# Minibinder variants against an Azospirillum CENP-V/GFA domain-containing protein

Target sequence: MSGSGNKRETLSGGCLCGGVRFLLAERPDGVVTCHCGQCRRFHGHIGAYITVPRDTVIFDADETLTWYRSSDFAERGFCGRCGSSLFWKGDGKSEIEIAAGSLDQPTGLTTLCHGYVEDKADYYEITDGLKQFPGSSEVE

Starting minibinder, 63 residues: DDEEAYRNELKAARILTAKIARLKAEGADKDGIKAQERILARILSRIEERREEMAEEQQQEQQ

The predicted pose of the binder on its target:
Amino acid sequence: MSGSGNKRETLSGGCLCGGVRFLLAERPDGVVTCHCGQCRRFHGHIGAYITVPRDTVIFDADETLTWYRSSDFAERGFCGRCGSSLFWKGDGKSEIEIAAGSLDQPTGLTTLCHGYVEDKADYYEITDGLKQFPGSSEVE
Amino acid sequence: DDEEAYRNELKAARILTAKIARLKAEGADKDGIKAQERILARILSRIEERREEMAEEQQQEQQ
Repeated sequence: MSGSGNKRETLSGGCLCGGVRFLLAERPDGVVTCHCGQCRRFHGHIGAYITVPRDTVIFDADETLTWYRSSDFAERGFCGRCGSSLFWKGDGKSEIEIAAGSLDQPTGLTTLCHGYVEDKADYYEITDGLKQFPGSSEVE
Repeated sequence: DDEEAYRNELKAARILTAKIARLKAEGADKDGIKAQERILARILSRIEERREEMAEEQQQEQQ
């Protein structure tokens, strides 16, 4: 049954308060984590991202969507009303990274690998057996 | 589940249809509009496939 194999094609998500809501026209491959210091501060632990083409993100609500220039080459999106950390967007990139925790459950997604593990905080261990990259993951 | 995913597809189609109409009215970049139209076409195709599946399921349930 072809529809059954793609029944969760259109994921949805948003911030805590509803000021940012979106639908994804395409499913991501899975979740990639980032253990770097910026992700730790921005998300409060680690980054856990899905990656999709930017033009496949369909906003239902974006009135509270706010962008912070986090480096010379990227911006981070968040809800200016509730503070939910939502997006990472590289300058000139056709893709956008979305916090997996912003997706409505169930997602049917799994974690694929861990990136920037050399910058990991000291208060946890990675024990899931997934591939760990010192820096950027190969999923790019 | 399948019903929730279908409702999301319908909503996405509505939002994108309105966005494309707005972009055309604004005289937006034609390549950007074509990209949005391709995404909408894929969504509509999935909607049609699901409708066909539902019709087949209903026919089987009535037998």

The site on this CENP-V/GFA domain-containing protein comprised strand residues L23, I58 and D60, helical residues D55 and T56, and several loop residues. From helix 1 of the starting binder, D2 rested against target K7, while N8 and E9 hydrogen-bonded to target T10. Binder K11 lay against target L23 and formed a salt bridge with D60, and binder I15 covered target I58 and D60. From helix 2, I39 sat against target D55 and T56, R42 paired with target E26, and R46 hydrogen-bonded to the backbone of target A25.

All structures were computed, and each effect reflects how a structure prediction model rated the interface, with nothing measured. Each candidate was compared with its parent, the best design up to that point.

## The T10 loop and the D55 helix

The first candidate combined N8I, E9H and R46K, and was predicted to be deleterious. In the parent, these binder positions supplied hydrogen bonds to target T10 and A25. Isoleucine cannot make the side-chain hydrogen bond of N8, which may have mattered, but the model could not place this binder reliably and no substitution was tested alone.

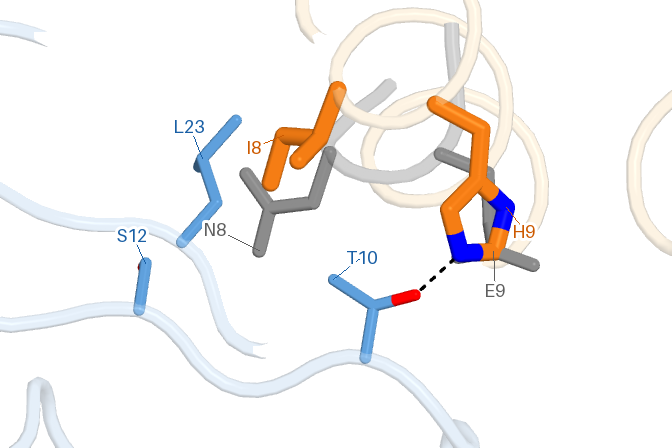
Binder N8I and E9H near target T10, S12 and L23, with old side chains in gray, new ones in orange and target residues in blue. Here and below, any dashes link polar atoms that lie close in one sampled model; the text follows the consensus of the predictions, so the two can differ.

A5R with Q36Y was also predicted to be deleterious. Binder A5 had only grazed target R8, as binder Q36 had grazed target D55. An arginine beside R8 could be repelled, although the candidate's placement was too uncertain to show this. The starting design remained the parent.

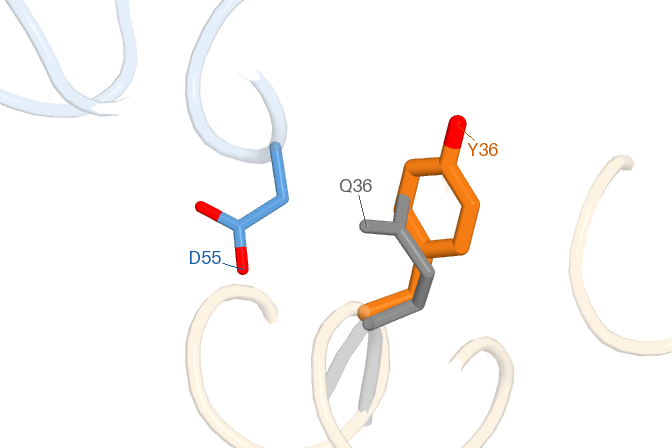
Binder Q36Y near target D55, with the variant laid onto the parent's pose.

For A35V, in helix 2, the predicted effect was neutral. Valine settled against target D55, which alanine had scarcely reached. A small hydrophobic addition beside a charged residue apparently offered little, and it was not kept.

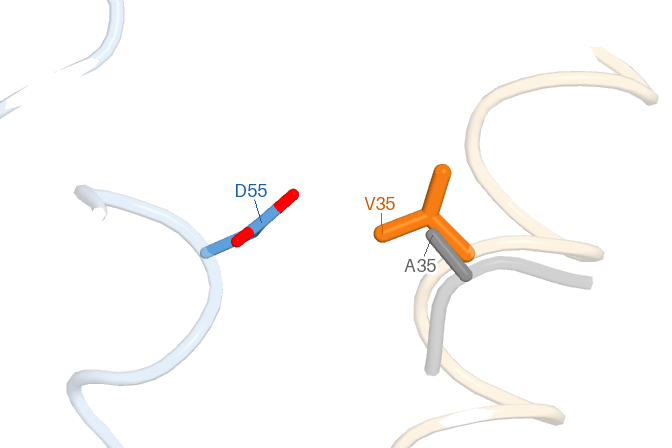
Binder A35V beside target D55.

Together, E9D and G32Y were predicted to be beneficial. The shorter acid at binder position 9 kept the hydrogen bond to target T10 while giving up its packing there. In helix 2, Y32 brushed target D55, where glycine had made no lasting contact. Elsewhere, binder L16 came to rest on target I58, and binder R46 gained a hydrogen bond to T10. The helices may have seated better, though neither substitution could be credited alone. Both were carried forward.

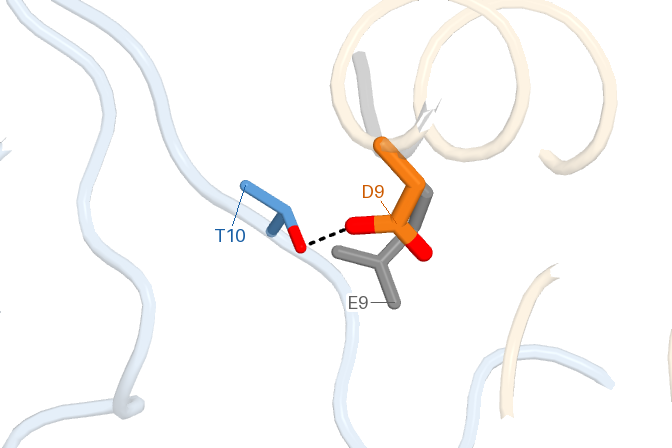
Binder E9D beside target T10.

## Target loops around E9, P106 and A25

The single substitution E4R was predicted to be beneficial. Glutamate at this helix 1 position had no stable partner. Arginine formed a salt bridge with target E9 and hydrogen bonds to the backbone of target Q105 and P106. Its length and hydrogen-bond donors probably helped it span the two loops, and removing an acid near target E9 may also have contributed. This candidate became the parent.

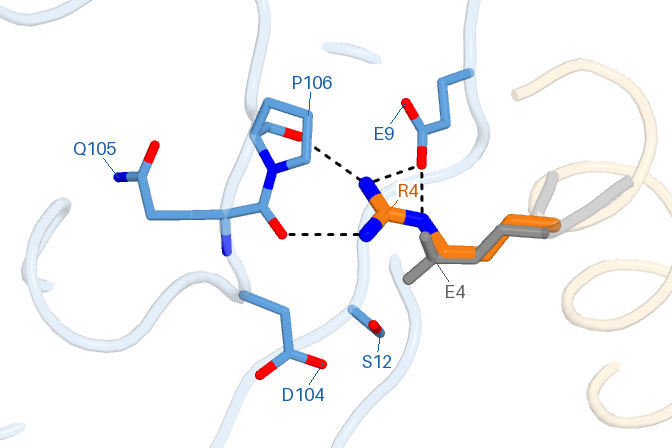
Binder E4R among target E9, S12, D104, Q105 and P106.

In helix 2, the pair R46N and R50Y was predicted to be beneficial. Binder position 46 exchanged its hydrogen bond to the backbone of target A25 for packing against target R8. Position 50 made no persistent contact before or after, and binder R42 lost its salt bridge to target E26. These contacts did not readily explain the gain, although removing two positive charges may have eased repulsion from target R8. Both substitutions were kept.

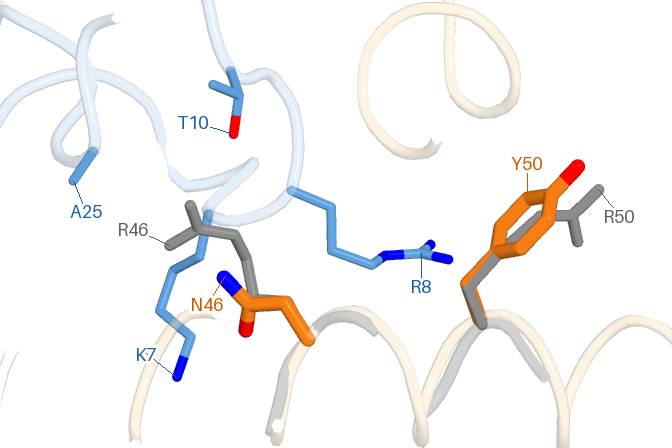
Binder R46N and R50Y with target K7, R8, T10 and A25.

## The L23 and I58 patch and its borders

Combining R4Q with A12K was predicted to be strongly deleterious. No reliable complex emerged, leaving only the parent's contacts to interpret. Glutamine could not retain the salt bridge from binder R4 to target E9. Binder A12 had lightly touched target L23 and I58, so lysine may have forced a long, charged side chain into a small hydrophobic space.

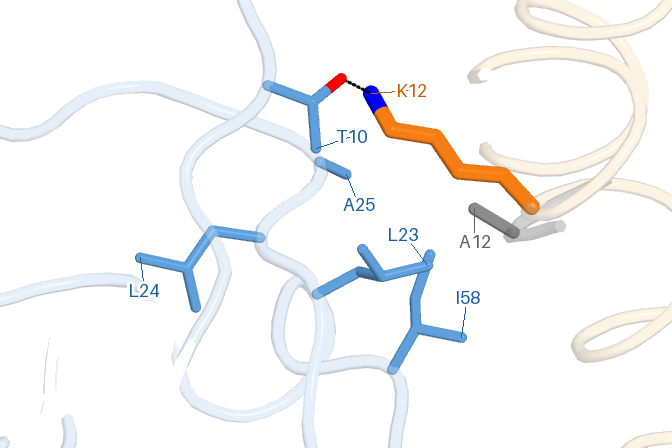
Binder A12K near target T10, L23, L24, A25 and I58.

The candidate carrying D2I and L16M was predicted to be deleterious. Binder position 2 had no regular contact in either parent or candidate. Methionine at position 16 lay against target I58 as leucine had, and binder R4 added packing against target P106. The contacts gave no clear reason for the decline, though branched leucine may fit I58 better than flexible methionine.

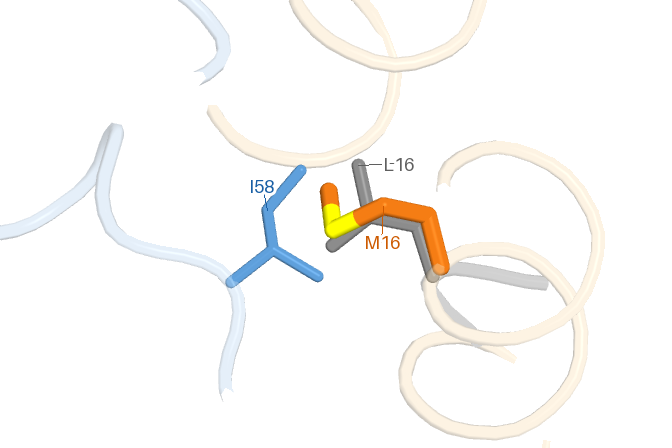
Binder L16M beside target I58.

For D9N with I39G, the prediction was strongly deleterious. In the parent, binder D9 hydrogen-bonded to target T10 and binder I39 covered target D55 and T56, whereas the candidate could not be positioned with confidence. Glycine removes the packing side chain and tends to destabilize helices, making it a plausible cause, but D9N may have shared in the loss.

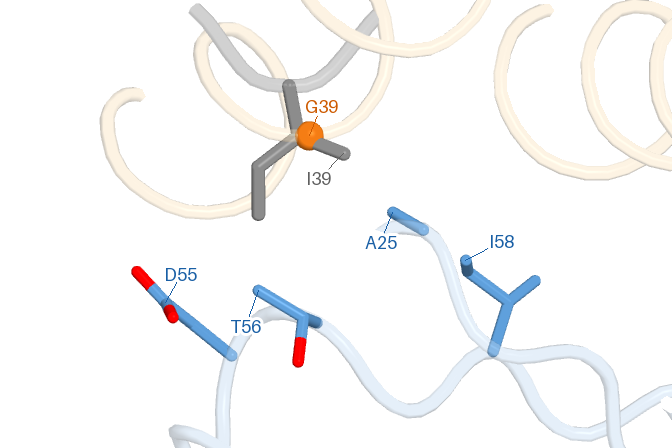
Binder I39G near target A25, D55, T56 and I58.

I15V and R42N were jointly predicted to be deleterious. Valine, one carbon smaller, still met target I58 but no longer reached D60. Binder position 42 traded glancing contacts with target A25, E26 and T56 for an equally faint one with R8. Binder R4 and A5 also lost their respective salt bridge and packing with target E9, and binder L16 came off target I58, suggesting a shift along helix 1.

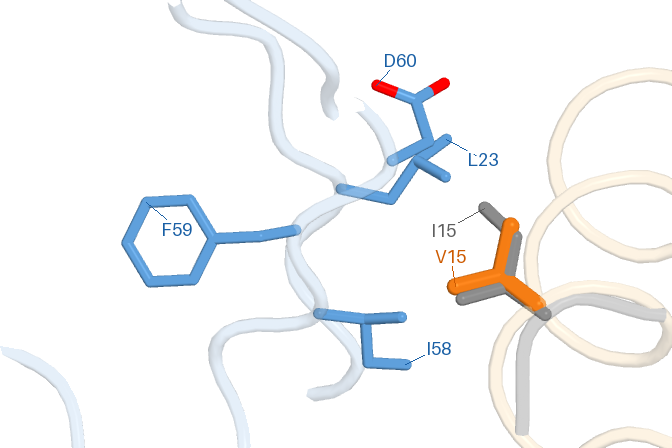
Binder I15V with target L23, I58, F59 and D60.

A candidate with A5W, D9T and R42N was predicted to be strongly deleterious. Where binder A5 had rested on target E9, tryptophan spread over target R8, E9 and T10 and made a backbone hydrogen bond to T10. Binder Y50 also reached target R8. However, binder T9 only skimmed T10, and N42 had no stable partner. The binder further lost the N8 hydrogen bond to the T10 backbone, the R4 salt bridge and the L16 packing on target I58. The new contacts apparently could not make up for those lost.

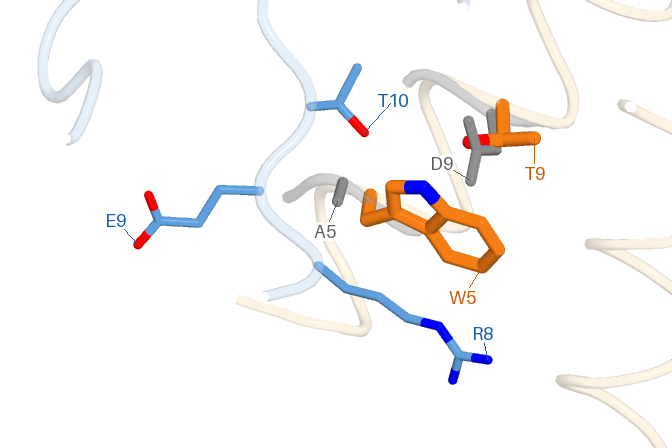
Binder A5W and D9T with target R8, E9 and T10.

K11R was predicted to be neutral. Like lysine, arginine lay along target L23 and formed a salt bridge with target D60, suggesting that either long, basic side chain suited this position. Binder R42 regained its salt bridge to target E26 without evident benefit. The parent was still the design that had introduced R46N and R50Y.

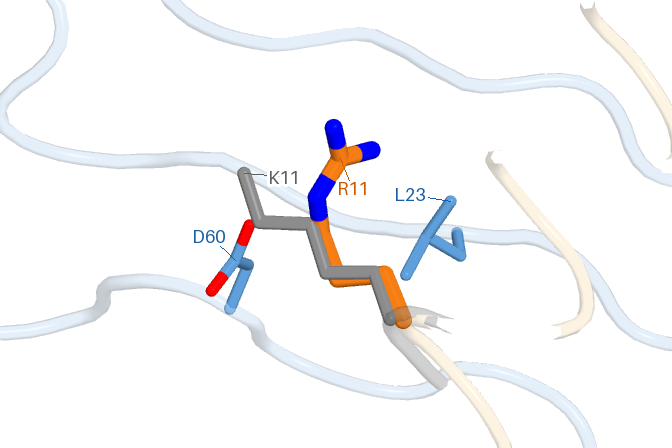
Binder K11R beside target L23 and D60.

Pairing A5M with L16D was predicted to be strongly deleterious. Binder A5 had sat against target E9 and binder L16 against target I58, but the model found no dependable arrangement for the candidate. Aspartate would put a charge against a hydrophobic side chain, a likely penalty, and methionine may have crowded the target loop.

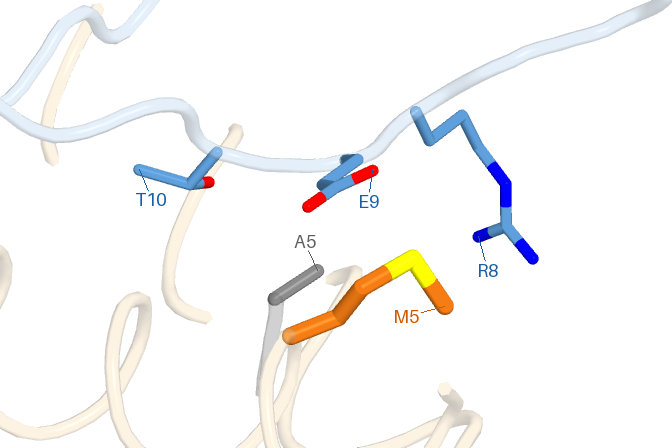
Binder A5M near target R8, E9 and T10.

## The D55 helix and the flanking loops

On its own, Q36H was predicted to be deleterious. In this parent, binder Q36 hydrogen-bonded to the backbone of target D55, while histidine held no consistent contact. The shorter, more rigid side chain probably could not put a donor where the glutamine amide had been, and Q36 was retained.

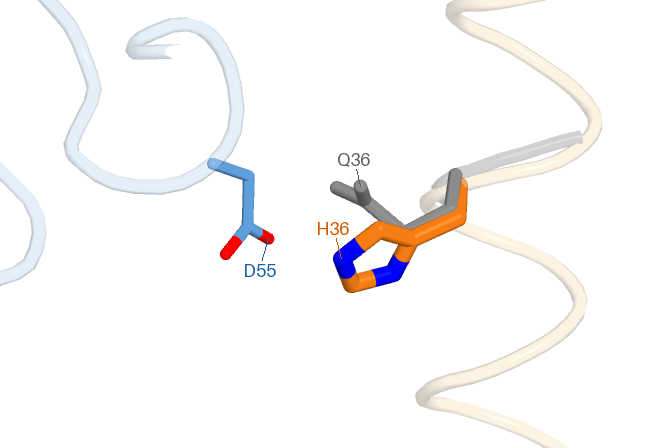
Binder Q36H beside target D55.

The helix 2 substitutions I39D, Y50E and E53Y were together predicted to be strongly deleterious. Of these positions, only I39 had steadily touched the target in the parent, at D55 and T56. The candidate's binding mode was uncertain, but an acid facing target D55 would be expected to sacrifice packing and add repulsion. Effects from the other two substitutions could not be excluded.

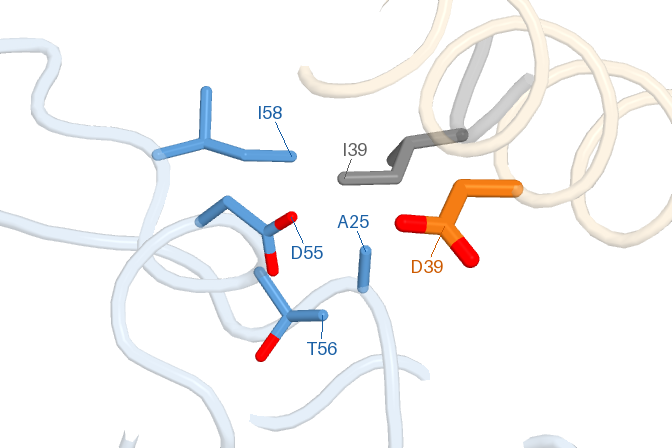
Binder I39D near target A25, D55, T56 and I58.

The combination of D1N, R4M and A35R was predicted to be beneficial. Binder M4 lay against target P106, replacing arginine's salt bridge and backbone hydrogen bonds with nonpolar contact. Binder position 1 lost a faint contact with target E9, and R35 only brushed target D55, as alanine had. Binder A5 and Y50 both gained packing against target R8. Methionine's fit to the proline ring and a positive charge near D55 may have helped, but their effects were not separated. All three substitutions entered the parent.

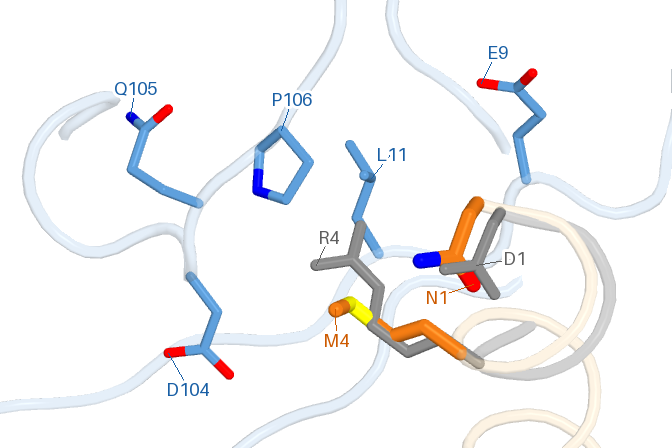
Binder R4M and D1N with target E9, L11, D104, Q105 and P106.

With R7Q, R22K and I43T, the predicted effect was neutral. Binder positions 7 and 22 had no sustained target contact before or after, which may explain their tolerance. Threonine lost the slight contacts of binder I43 with target A25 and I58, while binder N8 gained a hydrogen bond to target S12. The parent was kept.

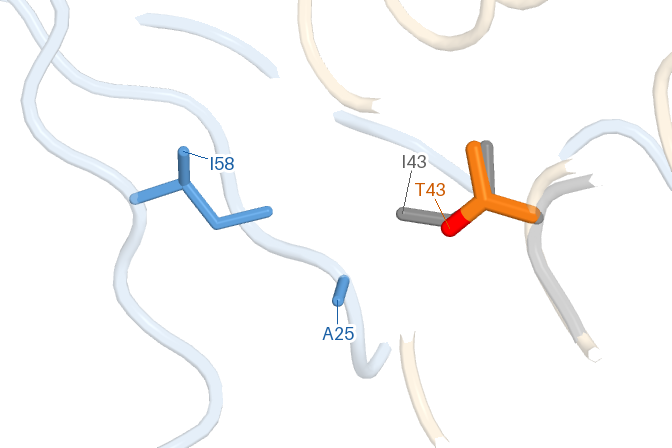
Binder I43T near target A25 and I58.

## The interface as a whole

The best design was the candidate that introduced D1N, R4M and A35R. It ranked far above the start, from which it differed by D1N, E4M, E9D, G32Y, A35R, R46N and R50Y, and its interface was predicted with confidence.

Best design: NDEMAYRNDLKAARILTAKIARLKAEGADKDYIKRQERILARILSNIEEYREEMAEEQQQEQQ

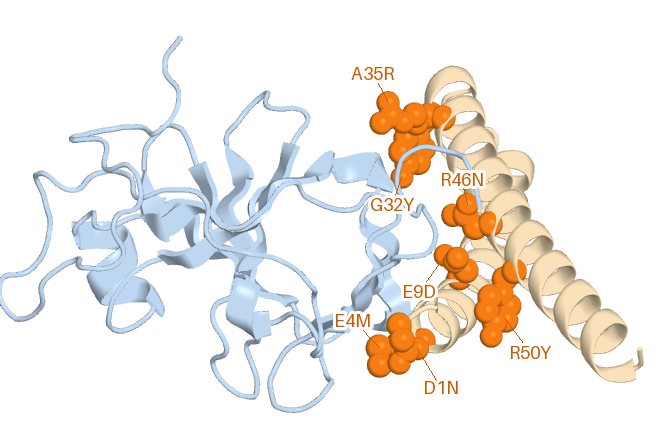
The whole final complex, with the target in pale blue, the binder in pale orange and side chains that differ from the start as orange spheres.

On helix 1, the predictions favored a hydrophobic face over target L23 and I58, made of a small A12 and branched I15 and L16. Polar contacts bordered it, with binder N8 and D9 hydrogen-bonding to target T10, and lysine or arginine at position 11 pairing with target D60. Position 4 suited a long side chain able to reach target P106: arginine outranked glutamate, and the best design carried methionine.

On helix 2, the predictions favored isoleucine at position 39 against target D55 and T56, and glutamine at position 36 for the D55 backbone. The best model also placed binder Y32 against D55 and hydrogen-bonded binder R42 to the backbone of target A25. Target R8 was met by packing from binder A5 and Y50 and salt bridges from binder E49 and E53, although these contacts were not tested individually.

The predictions argued against histidine at binder position 36. With less certainty, because the substitutions came in groups, they also disfavored lysine at 12, an acid at 16 or 39, glycine at 39, bulky residues at 5 and loss of the N8 amide. Even the conservative I15V and L16M appeared only in candidates predicted to be deleterious.